# A helical minibinder against ATP synthase subunit delta

The starting design was a 76-residue minibinder that laid its third and fourth helices against a helical face of ATP synthase subunit delta from an unclassified Chloroflexota bacterium. All structures and binding effects described here were computed, not measured.

Target sequence: MLRDLAAKRYAQAAFQLARDRGELEVWERDLGALADAFASAEALAFVSSHQVRTEAKEAFLRRVVGEPAPLIWNLVRLLAAKGRLALLPQIAEQFRALLDEHRGIAHAQVATAVAMSDGERQALARRLSELTGKQVLVEVQEAPEIIGGLIARIGDRLIDGSTRSKLQALKRQLAGTTR

Starting binder: NEALDAFFDSLDEEGVKQLLESMLSGFSPKNRKKYSKLFKEWFEQFKNGEITASELMKYAMLVVMDAYEDEYEENQ

Structure prediction before any mutation:
């Protein structure tokens, strides 16, 4: 909870800096690389340890990112001083959300009982794009416990779209949020 | 904000230095020790033309918020 508010504050500042310099793609790349380093439980433990000196943590992250965006290293240094380097994955996530909003992109997390072909995924993406007025990117996960259909999350809305009639209900809900 | 950024970017080197010193003087002794090296390094980046004053101040304001959180937590 408190971590999410702090990560949002850092990500908002990062987004403003990146946008003002025309460096949004470079920041996306560099924050992504830093966040991906924490997919390792060992790396997360290393940067979180009070027994590891700040300089060693910074040296590790410098090797991860190589030649960072000019201002991203200042953010890393600030997080290191506060002891918040472990927030980098959440910061990257929040930065991506701001970037997607800026680009008019929405992500749909789709859970379905059966595998989806690439054609079916593209058709669903087009359908959801028509309903939302945004470019929708569909990410599919198989969920065998779902009987007869799919469940989709797009933005902060959960959609149980298992039938044609439920797709109609979805259409009404999304029309109220296109403002 | 654009007006605030324009104000910071109008400051000369001495004006930026005085603003940073004023911010540091408002910190507890513990937080001054924690953050003064960063402020000094950012000021050098500004002098070298690597960052603008408004960019420097975005980082400095994040530090002000972080320092405020430290002091609130200590009083709990």
């Amino acid at each position: 909870m408190l971590r999410d508010l702090a990560a949002k504050r850092y990500a908002q500042a990062a987004f403003q800096l990146a946008r003002d310099r025309g460096e949004l793609e470079v920041w996306e790349r560099d924050l992504g690389a830093l966040a991906d380093a924490f997919a390792s439980a060992e790396a997360l433990a290393f940067v979180s340890s009070h027994q590891v000196r700040t300089e060693a943590k910074e040296a590790f992250l410098r090797r991860v990112v190589g030649e960072p965006a000019p201002l991203i290293w200042n953010l890393v240094r600030l997080l290191a001083a506060k002891g918040r380097l472990a927030l980098l994955p959440q910061i990257a996530e929040q930065f991506r959300a701001l970037l997607d909003e800026h680009r008019g992109i929405a992500h749909a997390q789709v859970a379905t009982a059966v595998a989806m072909s690439d054609g079916e995924r593209q058709a669903l993406a087009r359908r959801l794009s028509e309903l939302t007025g945004k470019q929708v990117l569909v990410e599919v996960q198989e969920a065998p416990e779902i009987i007869g259909g799919l469940i989709a999350r797009i933005g902060d809305r959960l959609i149980d779209g298992s039938t044609r009639s439920k797709l109609q209900a979805l259409k009404r809900q999304l029309a109220g949020t296109t403002r | 904000n654009e007006a605030l950024d324009a104000f910071f970017d109008s400051l000369d080197e001495e004006g930026v230095k005085q603003l940073l010193e004023s911010m540091l003087s408002g910190f507890s002794p513990k937080n001054r020790k924690k953050y003064s090296k960063l402020f000094k390094e950012w000021f050098e980046q500004f002098k070298n033309g690597e960052i603008t004053a408004s960019e420097l101040m975005k980082y400095a304001m994040l530090v002000v918020m972080d320092a405020y959180e430290d002091e609130y937590e200590e009083n709990q």

At the centre, the binder's Trp42, Tyr59, Leu62 and Val63 covered a hydrophobic surface that included the target's Leu17, Leu71 and Leu78. Further along helix 4, the binder's Asp66, Glu69 and Asp70 faced a basic patch formed by the target's Arg9, Lys82 and Arg84. Each design was made from, and compared with, the best binder up to that point, called the reference.

## Helix 4 and the basic patch

The first design, with asparagine in place of Asp66, was a far poorer predicted binder. The aspartate had formed salt bridges with the target's Arg9 and Arg84 and a hydrogen bond with its Tyr10. The variant could not be placed reliably on the target. Since asparagine has nearly the same shape, the missing charge was the likely cause.

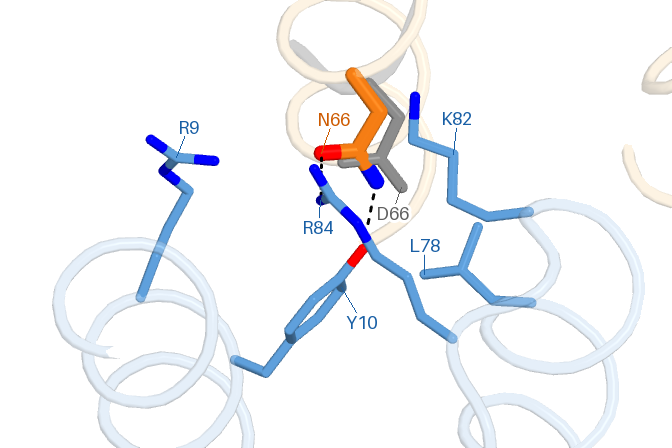
Asparagine (orange) in place of Asp66 (gray), with target residues including Arg9, Tyr10 and Arg84 in blue. Throughout, dashed lines are the polar contacts of just the one model drawn; a bond that most other predictions lack is treated as absent in the text.

Phenylalanine in place of Tyr59, together with alanine in place of Glu69, was predicted to weaken binding. The pair removed a hydroxyl that had bonded to the backbone of the target's Leu71 and a carboxylate that had paired with its Arg9 and Arg84. The resulting pose was uncertain, and either loss could have mattered.

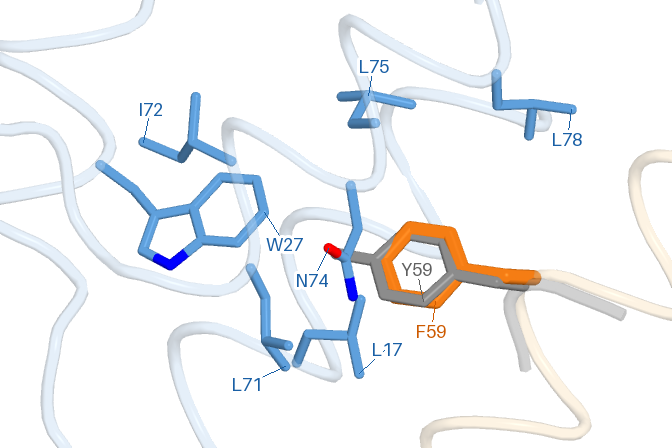
Phenylalanine in place of Tyr59, among the target's Leu17, Leu71, Asn74 and Leu78.

A design with arginine in place of Tyr35 and alanine in place of Asp66 came out far behind in the prediction, with no dependable pose. Tyr35, in helix 3, had rested on the target's Ala81. Removing an acid and adding a base plausibly suited this positive surface badly, although the two effects were not separated.

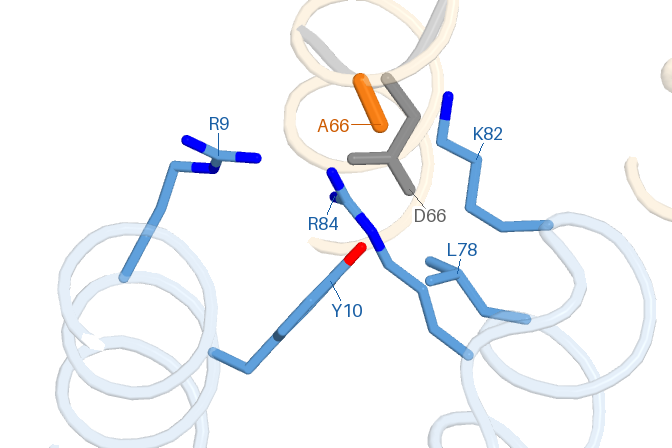
Alanine in place of Asp66, laid onto the reference pose beside the target's Arg9, Tyr10 and Arg84.

Tyrosines in place of both Lys37 and Glu69 were predicted to weaken binding greatly. Lys37, in helix 3, had sat near the like charge of the target's Arg77. Any relief from that repulsion may have been outweighed by losing Glu69's salt bridges or by the bulk of two rings, but no trustworthy complex emerged to show which.

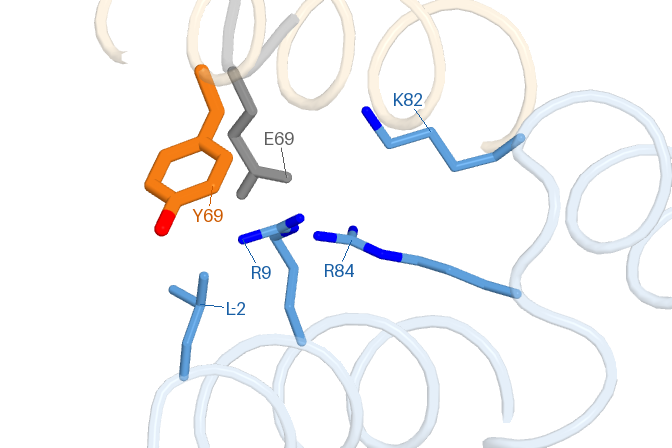
Tyrosine in place of Glu69, laid onto the reference pose near the target's Arg9, Lys82 and Arg84.

## The leucine-rich face and its rim

Tyrosine in place of Glu55 and tryptophan in place of Asp70 gave a much poorer predicted binder. These acids, at opposite ends of helix 4, had paired with the target's Arg21 and Lys82 respectively. Neither aromatic residue could supply a salt bridge, and the binder's position became uncertain.

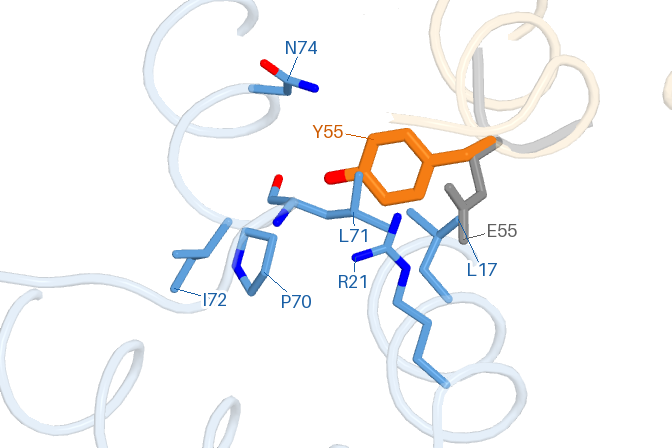
Tyrosine in place of Glu55, laid onto the reference pose by the target's Leu17, Arg21 and Leu71.

With only phenylalanine in place of Glu55, the next design came out far behind in the prediction and lacked a clear pose. Glutamate had lain against the target's Leu17 and Leu71 while its charged tip reached Arg21 on the same surface. The site appeared to reward this dual character over hydrophobic bulk.

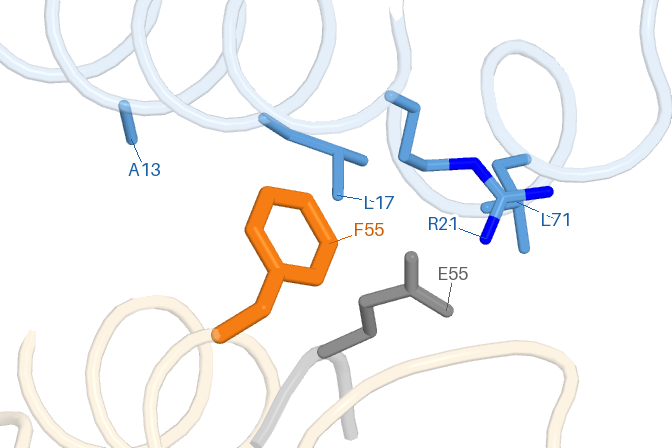
Phenylalanine in place of Glu55, with the target's Ala13, Leu17, Arg21 and Leu71.

Valine in place of Met65 left predicted binding about the same and was not kept. Both side chains touched the target's Arg9 from helix 4, suggesting that this contact did not need methionine's length.

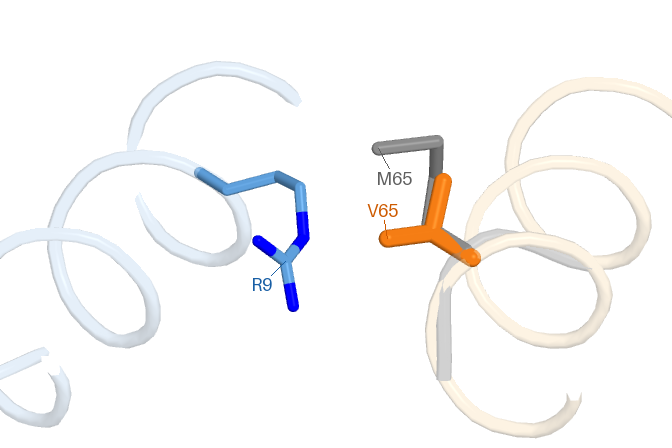
Valine in place of Met65, beside the target's Arg9.

Asparagine in place of Glu41, combined with tyrosine in place of Lys58, was predicted to weaken binding sharply. Glu41 had tied helix 3 to the target's Arg77 through a salt bridge, and Lys58 in helix 4 had leaned on the target's Leu17. Without a reliable pose, lost charge and added bulk both remained possible explanations.

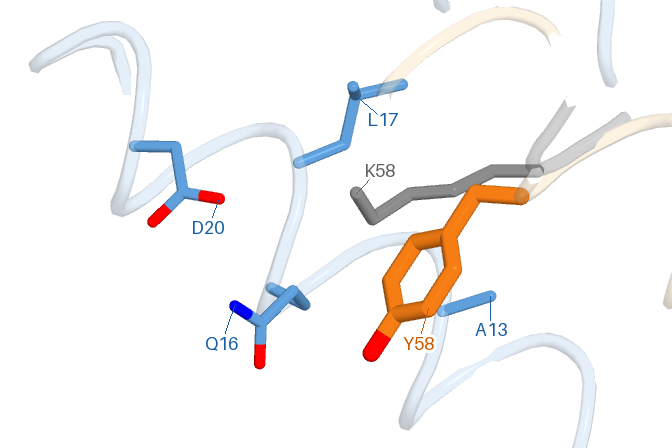
Tyrosine in place of Lys58, near the target's Gln16, Leu17 and Asp20.

Isoleucine in place of Glu50 and leucine in place of Tyr59 gave a far better predicted binder, which became the reference. In the loop before helix 4, Ile50 kept the backbone hydrogen bond to the target's Arg21 and added a nonpolar contact with its Pro70. Leu59 touched only the target's Asn74, giving up tyrosine's wider packing and hydrogen bond, while the binder's Trp42 gained a hydrogen bond to that same asparagine. The smaller side chain may have let its neighbours settle better, but neither replacement could be credited alone.

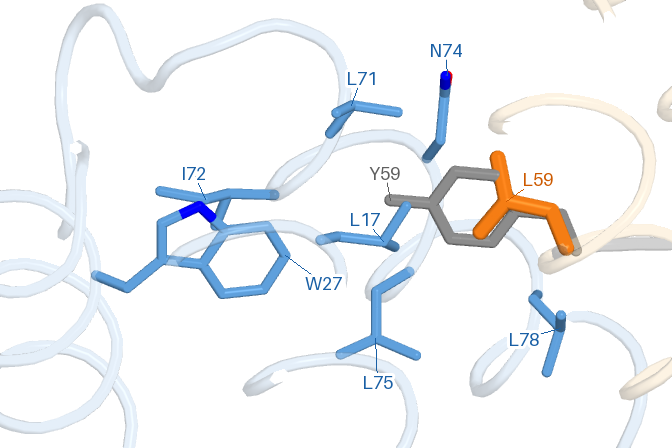
Leucine in place of Tyr59, among the target's Leu17, Leu71, Asn74 and Leu78.

## The charged flank, the loop and the outer helices

Proline in place of Asp66 came out far behind the new reference in the prediction. It made no lasting target contact, the binder's Leu62 and Met65 lost touch with the target's Arg9, and Asp70 lost its salt bridge to the target's Lys82. New contacts from the binder's Lys34, Tyr35 and Val63 to the target's Ala81 and Lys82 did not compensate. Besides removing the charge, proline probably distorted helix 4.

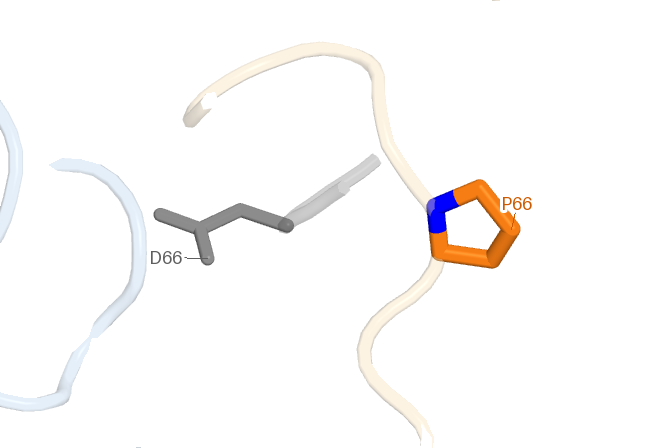
Proline in place of Asp66, with the reference binder laid onto the new pose.

Asparagines in place of the binder's Asp5 and Asp9, both in helix 1, were predicted to weaken binding greatly. Asp5 had been near the like-charged Asp20 of the target, whereas Asp9 and both asparagines had no steady partner. The binder's Tyr35 and Lys58 even gained hydrogen bonds to the target's Lys82 and Gln16, so the contacts did not explain the result. Reduced long-range attraction to a basic surface was one possibility.

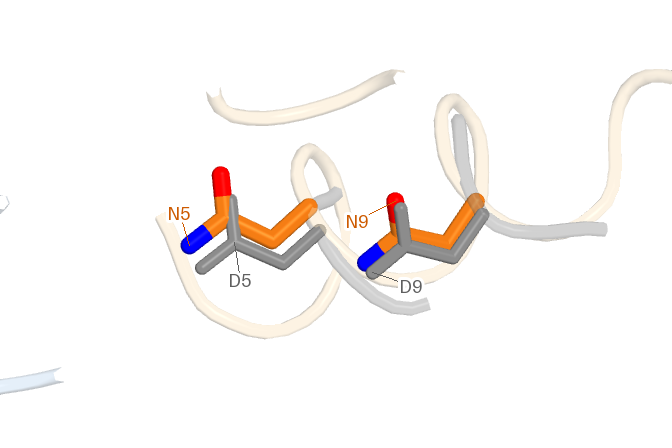
Asparagines in place of the binder's Asp5 and Asp9.

Glutamine in place of Ile51 made a far poorer predicted binder. This loop isoleucine had packed against the target's Leu71, and the variant had no well-defined pose. A polar amide was presumably a poor partner for the leucine.

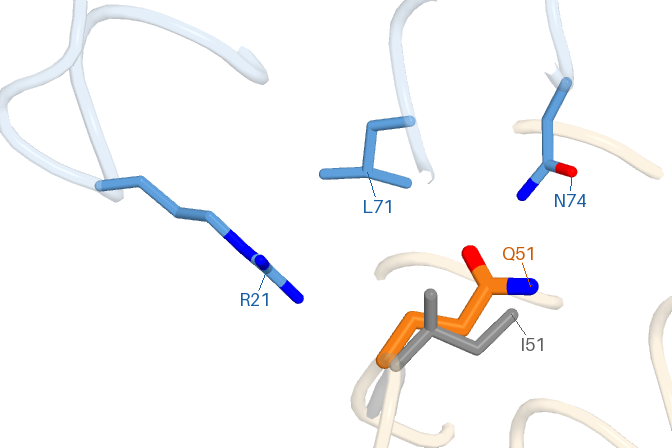
Glutamine in place of Ile51, laid onto the reference pose near the target's Arg21, Leu71 and Asn74.

The design with aspartate in place of the binder's Glu21 and asparagine in place of Asp66 came out far behind in the prediction. Position 21, in helix 2, had no steady target contact in either form. Asn66 still hydrogen-bonded to the target's Tyr10 and touched its Lys82, but the salt bridges were gone. Together with the first design, this pointed to the charge at position 66.

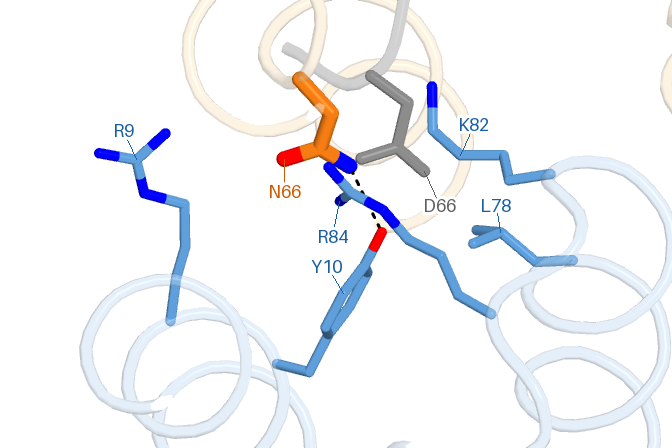
Asparagine in place of Asp66, with the target's Arg9, Tyr10, Lys82 and Arg84.

Glutamate in place of Leu4 was predicted to strengthen binding, and this design became the reference. Neither residue at this helix 1 position engaged the target steadily, although the binder's Leu59 now reached the target's Leu17. The benefit seemed indirect, perhaps from a small shift in packing or from the added negative charge.

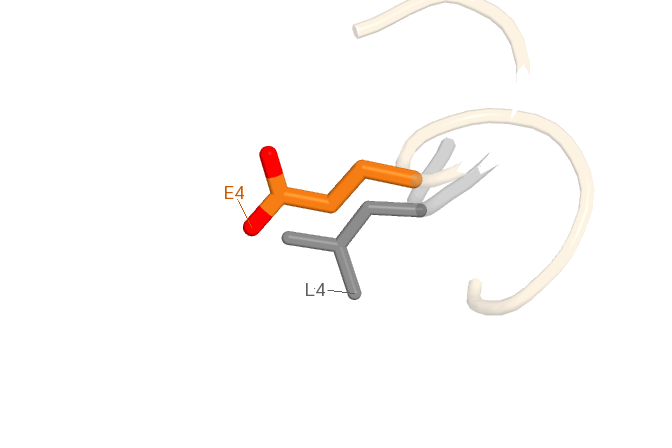
Glutamate in place of the binder's Leu4.

Asparagine in place of Asp5 came out about level with that reference in the prediction and was not adopted. It exchanged a like-charge approach to the target's Asp20 for a hydrogen bond, a local gain perhaps offset by the lost negative charge. This suggested that the earlier double asparagine design had suffered from losing Asp9, or both acids together, though that design had also lacked Glu4.

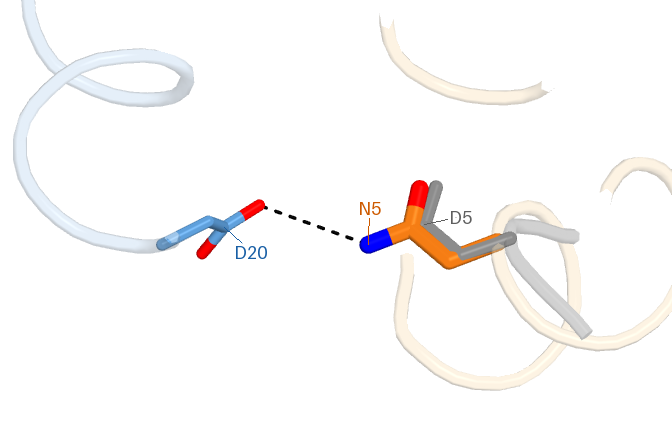
Asparagine in place of Asp5, beside the target's Asp20.

## The interface as a whole

The best design carried glutamate in place of Leu4, isoleucine in place of Glu50 and leucine in place of Tyr59. It was a far better predicted binder than the start, with a confidently modelled interface.

Final binder: NEAEDAFFDSLDEEGVKQLLESMLSGFSPKNRKKYSKLFKEWFEQFKNGIITASELMKLAMLVVMDAYEDEYEENQ

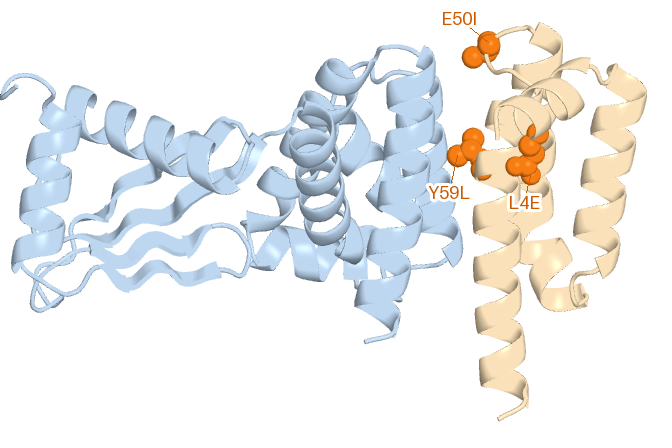
The final complex, with the target pale blue, the binder pale orange and the replaced side chains as orange spheres.

The predictions favored a hydrophobic centre bordered by acids. The clearest requirements were Asp66, facing the target's Arg9 and Arg84, Glu55, facing its Arg21, and a nonpolar Ile51 against its Leu71. The binder's Glu41, Glu69 and Asp70 supplied further salt bridges, but were only ever replaced alongside other residues. Its Leu38, Trp42, Leu62 and Val63 covered the target's Leu78 and were never varied.

Aliphatic residues at binder positions 50 and 59 were favored as a pair, as was glutamate at position 4, outside the contact surface, while position 65 accepted methionine or valine. The changes to avoid, by these predictions, were neutralizing Asp66, putting proline there, trading interface acids for aromatic rings, making position 51 polar, and removing the charges of Asp5 and Asp9 together.